The target is an Lcl C-terminal domain-containing protein from Alteromonadaceae, possibly just one domain of it: MLNTALLCVVGFVSAVNAQQFCLSTAPISAPEENFLTLDNGQLLHLSTNLIWMRCAIGQEWVGESCTGEAEPYTWKQALELSVGYQFNASSNWRLPNIKELSSITERSCTRPSINTDLFPATPPDDFWTSTPSLTDAERAWVVAFFNSSNSIKEKSRTVFVRLVRTALPAERDID

The starting binder is a 113-residue nanobody, numbered sequentially rather than by an antibody scheme: DVQLQASGGGSVQAGGSLRLSCVASQNLSPNIPMGWYRQVPGSQRERVALILALLQIYAGSVEGRFTISRDNAKNSIYLQMNNLKPEDSAVYYCRAQIDRFYWGQGTQVTVSS

Co-folded model of the target and the binder:
Amino acid sequence: MLNTALLCVVGFVSAVNAQQFCLSTAPISAPEENFLTLDNGQLLHLSTNLIWMRCAIGQEWVGESCTGEAEPYTWKQALELSVGYQFNASSNWRLPNIKELSSITERSCTRPSINTDLFPATPPDDFWTSTPSLTDAERAWVVAFFNSSNSIKEKSRTVFVRLVRTALPAERDID
Amino acid sequence: DVQLQASGGGSVQAGGSLRLSCVASQNLSPNIPMGWYRQVPGSQRERVALILALLQIYAGSVEGRFTISRDNAKNSIYLQMNNLKPEDSAVYYCRAQIDRFYWGQGTQVTVSS
């Protein structure tokens, strides 16, 4: 039928580049049981004692999801965000280093390479780390949440930001 | 609950200036991120300027022309808009982030050729 074929063509074009894909036979690299959900869009990563914002900067935690568009920043701006940034009565938020940010990638998935039940609406794109390039003073490391790859980018580029904080002693091992 | 009141919009010729104001209904910490966003009908809101402690960030299209500032004693932020262009015409909203996003009412800016 003409109408069915038309709908299939439109749907096919729209769906090709939009969906997360996870390989069910690949090892899980950021298992859900290692995270404890906290109030107001925070997660405690039990194995690292780090507390993560569930939303990228620019998005808002509403209704157990991240709404709105993530906002991009230069490397200098991303580092400066941690100075005085206040969220959920905490002011010790900071840009993660490359090891910390890599610890939340889900390498069994792409587009984005993160558990989207834990980190909803994560852009499948580059995120800054606080780790500078040792070989190029004008560049710093990103994690690409398209596929979990690491690369260096010019510090003047704008890419996305997810903030982290070290859990206080009173916050560890409890809700 | 925090309420934000935006004002200062209006009509101006290209090359002119306007100053927007946003007043919070209660005292806010100077470390609360606040900013100005604008929206043209049929488009998403876009960030124009953000102020956070030592950080002032501008959209590339307004850098050098717009200045965001904060007066903590008055619980207010301002957007000084100089050398206005027709492309700056939009509804401007202020935003504060505390536990969630709080938005002011929009104020219309119209720049004629």
């Amino acid at each position: 039928m003409l109408n069915t074929a038309l709908l299939c063509v439109v749907g096919f074009v729209s769906a090709v580049n939009a969906q997360q894909f996870c390989l069910s036979t690949a090892p899980i690299s950021a298992p859900e049981e290692n995270f404890l959900t906290l109030d107001n869009g925070q997660l405690l990563h039990l194995s690292t004692n780090l507390i993560w914002m569930r939303c990228a900067i620019g998005q808002e935690w509403v209704g157990e999801s991240c709404t709105g568009e993530a906002e991009p920043y230069t490397w200098k701006q991303a580092l400066e965000l941690s100075v005085g940034y206040q969220f959920n009565a905490s002011s010790n938020w900071r840009l993660p280093n490359i090891k910390e940010l890599s610890s939340i990638t889900e390498r069994s998935c792409t587009r984005p390479s993160i558990n989207t039940d834990l980190f909803p609406a994560t852009p499948p794109d580059d995120f800054w780390t606080s780790t500078p390039s040792l070989t190029d003073a004008e560049r710093a490391w990103v994690v690409a949440f398209f596929n979990s790859s690491n690369s260096i980018k010019e510090k003047s580029r704008t890419v996305f930001v997810r903030l982290v904080r070290t859990a206080l002693p009173a916050e560890r091992d409890i809700d | 609950d925090v309420q934000l009141q935006a004002s200062g919009g209006g009509s101006v010729q290209a090359g002119g200036s306007l100053r927007l104001s946003c007043v919070a209904s209660q005292n806010l910490s100077p470390n609360i991120p606040m900013g100005w966003y604008r929206q043209v009908p049929g488009s998403q809101r876009e960030r124009v300027a953000l102020i956070l402690a030592l950080l002032q960030i501008y959209a590339g299209s307004v850098e050098g022309r717009f200045t965001i500032s904060r007066d903590n004693a008055k619980n207010s932020i301002y957007l000084q808009m100089n050398n206005l262009k027709p492309e700056d015409s939009a509804v401007y909203y202020c935003r504060a982030q505390i536990d969630r996003f709080y938005w002011g009412q929009g104020t219309q800016v119209t720049v004629s050729s």

The site spans a strand around target E60, a loop bearing E71 and Y73, a helix with Q77, E80 and L81, and the following loop from V83 to N88. The binder's CDR1 lies along that last loop, and CDR2 covers the helix. Framework residues Y37 and R47 meet target E71, while CDR3 reaches target E60, E71 and Y85. Nothing here has been assayed: all structures and effects on binding are computed.

Each variant is compared with the template, the best design so far, which at first is the starting nanobody.

I98→V appears to have essentially no effect on binding in the model. This CDR3 isoleucine only brushes target Q86, F87 and N88, and valine, a carbon shorter, still grazes N88. So peripheral a side chain probably has little to lose from trimming. Binder Q44 gains a hydrogen bond to target E69, but with no net benefit the template stays as it is.

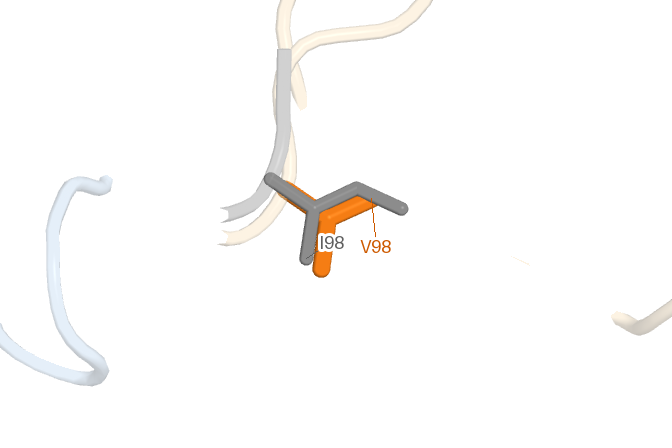
I98→V, with the old side chain in gray and the new in orange; target residues, blue in these close-ups, are too distant to be drawn here. Only one of the repeated predictions is pictured each time, with dashes for its possible hydrogen bonds; only those that persist from model to model count as bonds in the text.

For F101→V, the predicted change in binding is a large decrease. The CDR3 phenylalanine lies across target G58, Q59 and E60, and its backbone hydrogen-bonds to E60. With valine, the model cannot place the binder reliably. A short, branched side chain presumably cannot cover the surface that the flat ring does. The mutation is dropped.

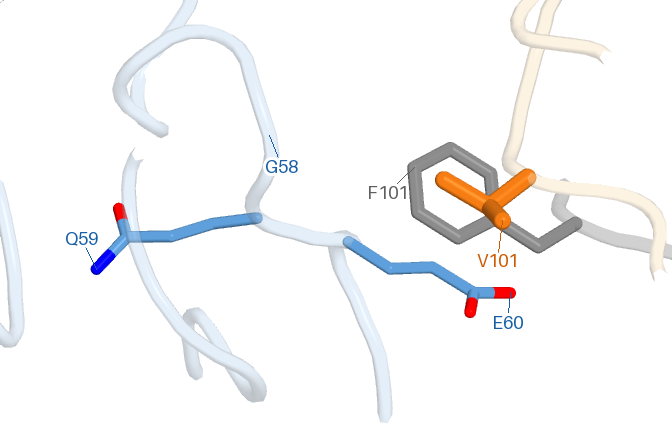
F101→V beside target G58, Q59 and E60.

If R95→I is engineered into CDR3, the target is expected to find the binder a much looser partner. The arginine forms a salt bridge with target E71, whereas isoleucine has neither the charge nor the reach to do so. No dependable complex emerges, plausibly because the carboxylate now faces a hydrocarbon. R95 stays.

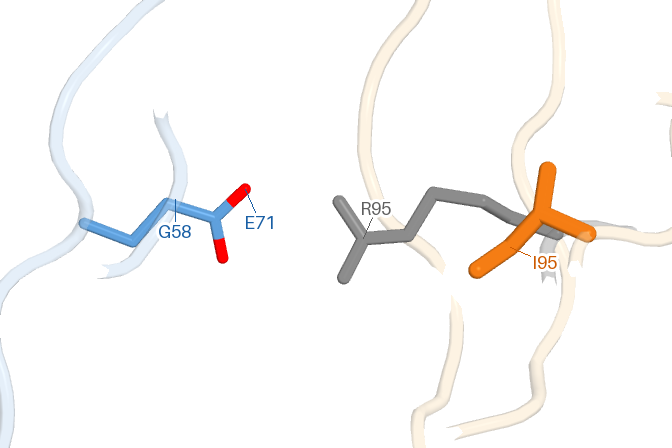
R95→I with target G58 and E71.

The model says L50→D greatly weakens the interface. This CDR2 leucine has only a glancing contact with target Y73, yet the variant has no convincing binding position and is discarded. The lost contact seems too small to explain that. Aspartate may be costly to bury, or unwelcome near the negative charge of target E71.

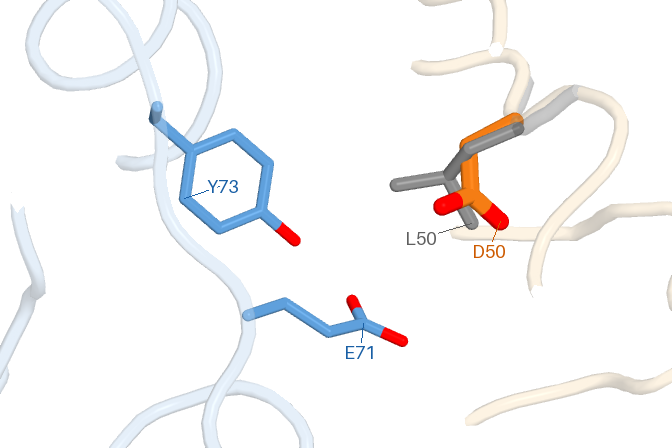
L50→D near target E71 and Y73.

Together, S29→Y and F101→I hurt predicted binding. In CDR1, the small serine hydrogen-bonds to target Q86, and tyrosine would carry its hydroxyl much farther out. In CDR3, isoleucine removes the ring that covers target G58 to E60. The resulting complex is uncertain, and the loss cannot be assigned to either mutation. Neither is kept.

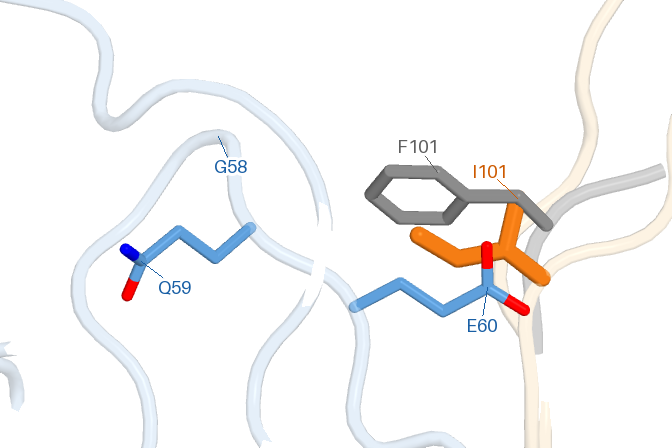
F101→I, one of the paired mutations, beside target G58, Q59 and E60.

R100→A appears to impair binding in the model. The CDR3 arginine only skims target E60, but without it the binder has no well-defined placement. Opposite charges attract even without close contact, so alanine may give up a useful pull toward this acidic patch. The template keeps R100.

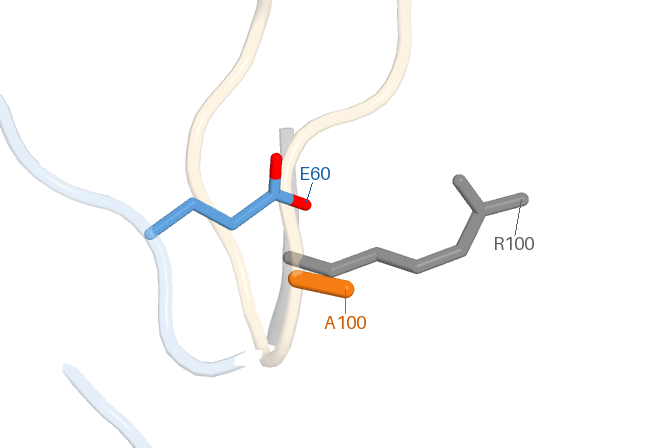
R100→A near target E60.

For I57→G combined with R95→Y, computed binding falls steeply. Glycine removes the CDR2 side chain that rests against target Y73 and Q77, while tyrosine removes the CDR3 charge that pairs with target E71. Either could contribute to the failure to find a reliable complex, and both are set aside.

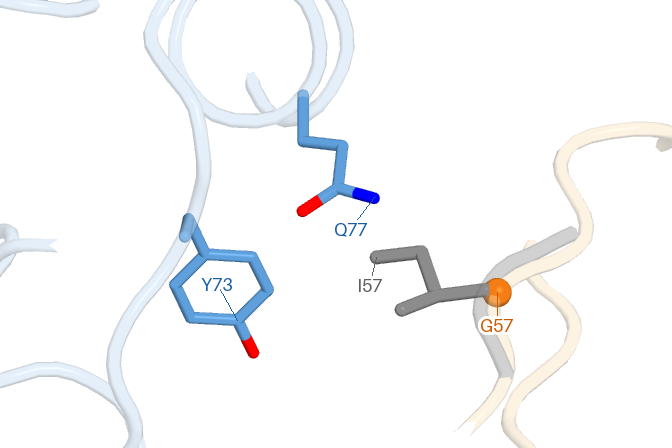
I57→G with target Y73 and Q77, the variant laid onto the earlier design's pose.

With I32→K, the nanobody is predicted to be a far looser partner. The CDR1 isoleucine makes only slight contact with target Q86, too little to explain why the model can no longer settle on a complex. It may help hold its own loop in shape, a job that charged, flexible lysine would do poorly. I32 is retained.

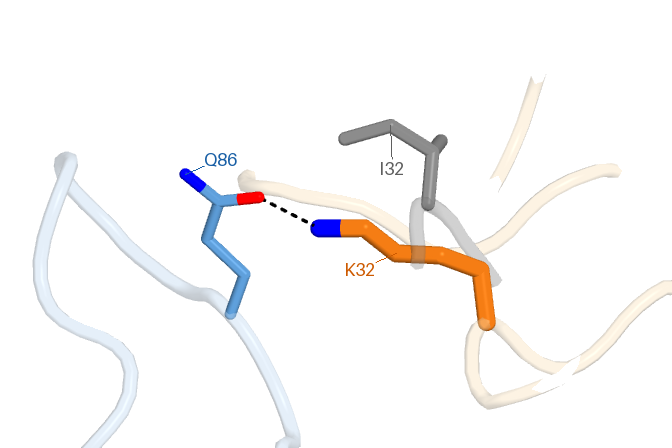
I32→K near target Q86.

The model says N31→G strengthens the interface. The CDR1 asparagine leans against target G84. Glycine gives up that contact and instead forms a backbone-to-backbone hydrogen bond with target Q86. With no side chain, it can probably approach more closely or take backbone angles that other residues resist. This variant becomes the template.

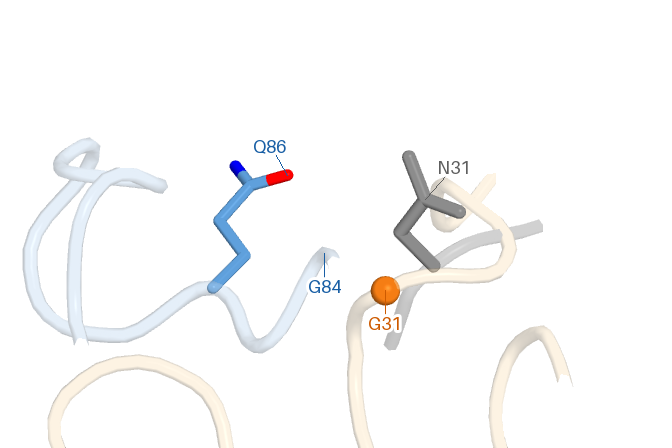
N31→G beside target G84 and Q86.

The pair L54→I and D99→N helps predicted binding. In CDR2, leucine touches target V83, and isoleucine reaches E80 as well. In CDR3, aspartate grazes target F87 and N88, and asparagine adds a light touch on N40. Broader packing could be responsible, as could shedding a negative charge near a glutamate-rich site, but the two are not tested separately.

The gain comes despite losses elsewhere: binder Y37 loses its hydrogen bond to target E71, binder R95 its salt bridge to the same residue, and binder R47 its packing against target Y73. Both mutations enter the template.

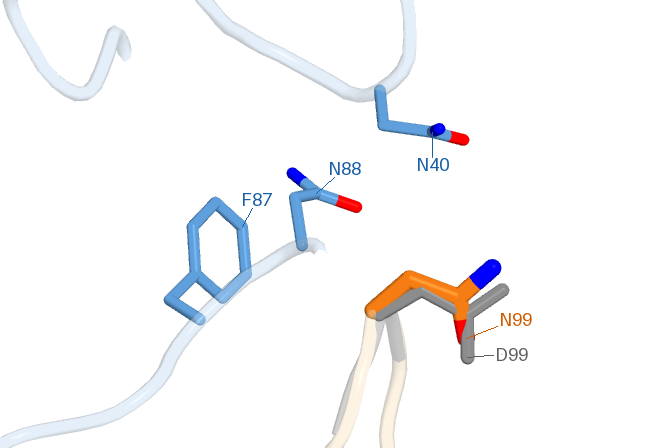
D99→N, one of the paired mutations, near target N40, F87 and N88.

L52→F appears to improve binding in the model. The CDR2 leucine sits against target L81 and Y85, and phenylalanine keeps both while extending to E80. The larger ring seems to fill this partly hydrophobic spot more completely, where the helix runs into the loop.

Other contacts shift too. Binder Y37 regains its hydrogen bond and packing with target E71, and binder R47 exchanges packing against E71 for a hydrogen bond to the backbone of target P72. Binder I54 slips away from target E80 and V83. F52 is carried forward.

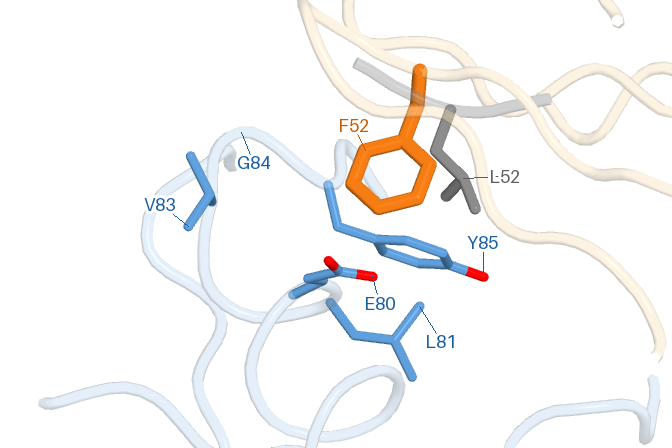
L52→F among target E80, L81, V83, G84 and Y85.

For G31→R, the prediction is a large drop in binding. Arginine puts a long, charged side chain where the binder's backbone bonds directly to that of target Q86, and no trustworthy complex results. Crowding or reduced backbone freedom could each be the cause. The template keeps glycine.

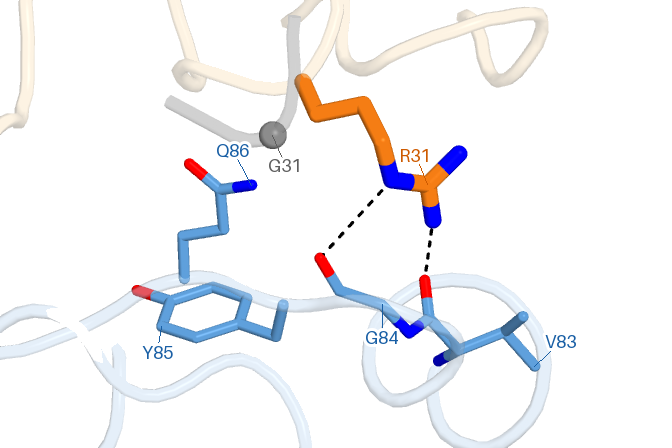
G31→R against target V83, G84, Y85 and Q86.

If I57→T is introduced, the target is expected to hold the binder much more loosely. Threonine shares isoleucine's branched shape but is shorter and polar. It still meets target Q77 but no longer reaches Y73, and binder A53 loses contact with target G84. This suggests that the position needs enough hydrocarbon to reach the tyrosine ring, so I57 stays.

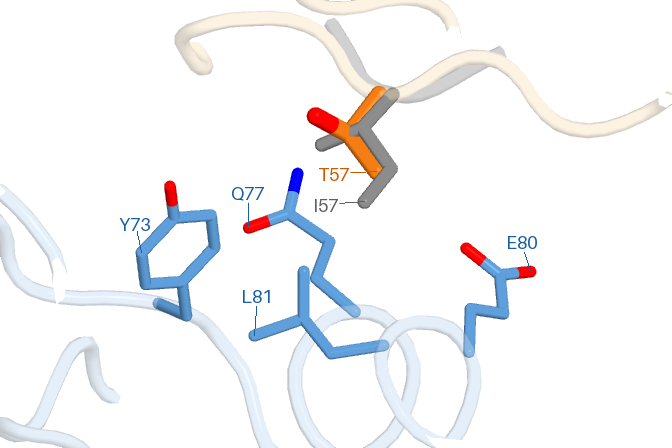
I57→T with target Y73, Q77, E80 and L81.

The model says G31→S severely weakens the interface. Although serine is small, the arrangement with the backbone bond to target Q86 gives way to an uncertain complex. Size alone is a poor explanation, since the starting design accommodates the larger asparagine. More likely, glycine permits a particular loop shape that the current template relies on, and it is kept.

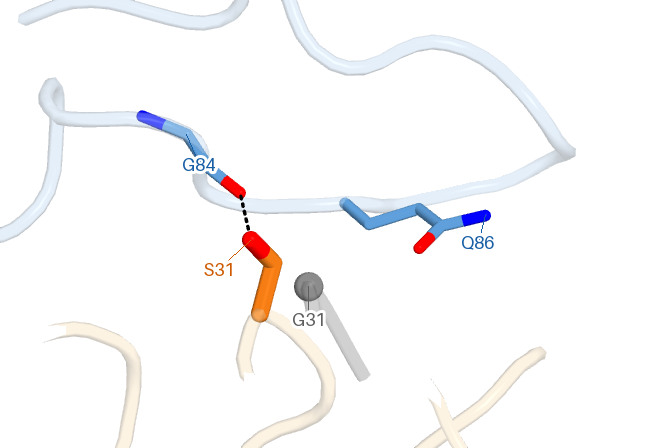
G31→S beside target G84 and Q86.

The L55→I change greatly helps predicted binding. By now this CDR2 leucine lies against target E80 and V83, and isoleucine touches the same residues. Next door, binder I54 recovers its contact with target V83. These contacts hardly account for so large a gain, though branching nearer the backbone may steady the loop in a shape that fits. The variant becomes the template.

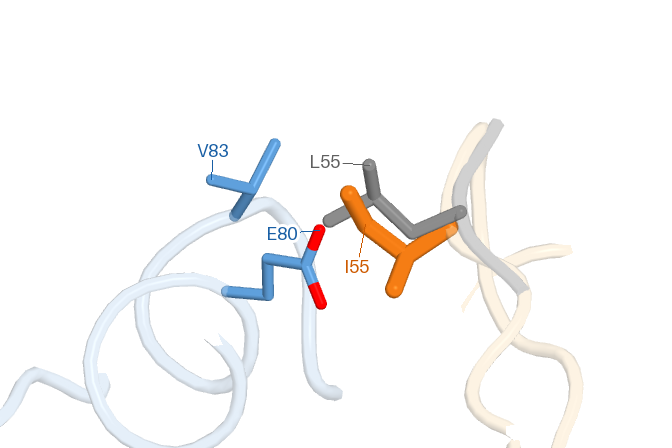
L55→I against target E80 and V83.

Y58→W with F101→L appears to impair binding in the model. In CDR2, tryptophan preserves the hydrogen bond to target Q77, which comes from the binder's backbone. In CDR3, leucine keeps the backbone bond and packing with target E60 but leaves G58 and Q59 uncovered. Binder I57 also loses touch with target Y73. The smaller footprint fits the decline, though the mutations' shares cannot be separated. Neither is adopted.

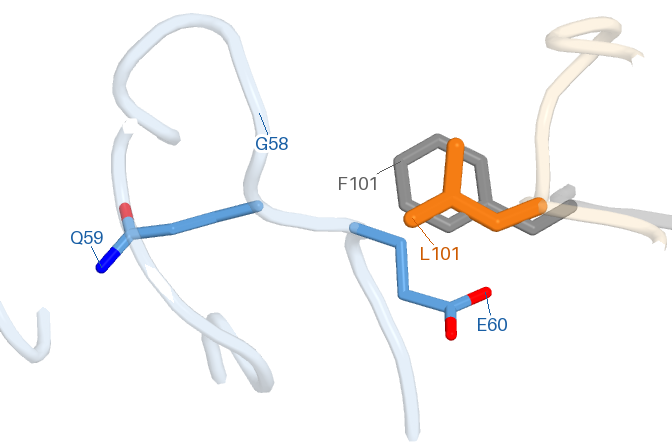
F101→L, one of the paired mutations, beside target G58, Q59 and E60.

The best design overall carries N31→G, L52→F, L54→I, L55→I and D99→N: DVQLQASGGGSVQAGGSLRLSCVASQNLSPGIPMGWYRQVPGSQRERVALIFAIIQIYAGSVEGRFTISRDNAKNSIYLQMNNLKPEDSAVYYCRAQINRFYWGQGTQVTVSS

It is predicted to bind far better than the starting nanobody, with a confidently modelled interface. In that complex, binder R95 again forms its salt bridge with target E71, binder R100 forms one with target E60, and binder I32 sits against target Q86.

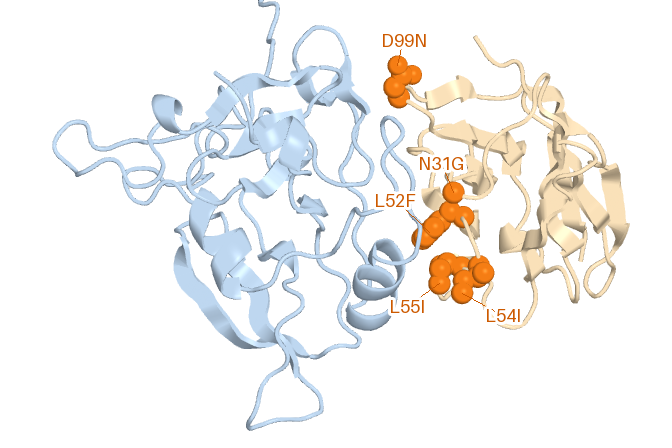
The final complex, with the target pale blue, the binder pale orange and the side chains that differ from the start as orange spheres.

Against this target, the predictions favor positive charge opposite its exposed glutamates: binder R47 and R95 at target E71, supported by binder Y37, and binder R100 at target E60. Beside that arginine, they favor the ring of binder F101 lying across target G58 to E60. Every variant with an aliphatic residue there fares worse, although only valine is tested alone.

Over the target's helix and the loop after it, the predictions favor well-fitted hydrophobic side chains in CDR2: phenylalanine at 52 against target L81 and Y85, isoleucine at 55 against E80 and V83, and isoleucine at 57 reaching Y73. Binder I54 and N99 are supported only as a pair. Along target Y85 and Q86, the favored design uses glycine at binder position 31 for a backbone hydrogen bond, flanked by the bonds from binder S29 and Q97.

The changes to avoid, by these predictions, are removing the CDR3 arginines, shrinking the binder's side chains at 57 or 101, replacing its glycine at 31, and putting aspartate at 50 or lysine at 32, where the original hydrophobic residues seem to matter more than their light contacts suggest.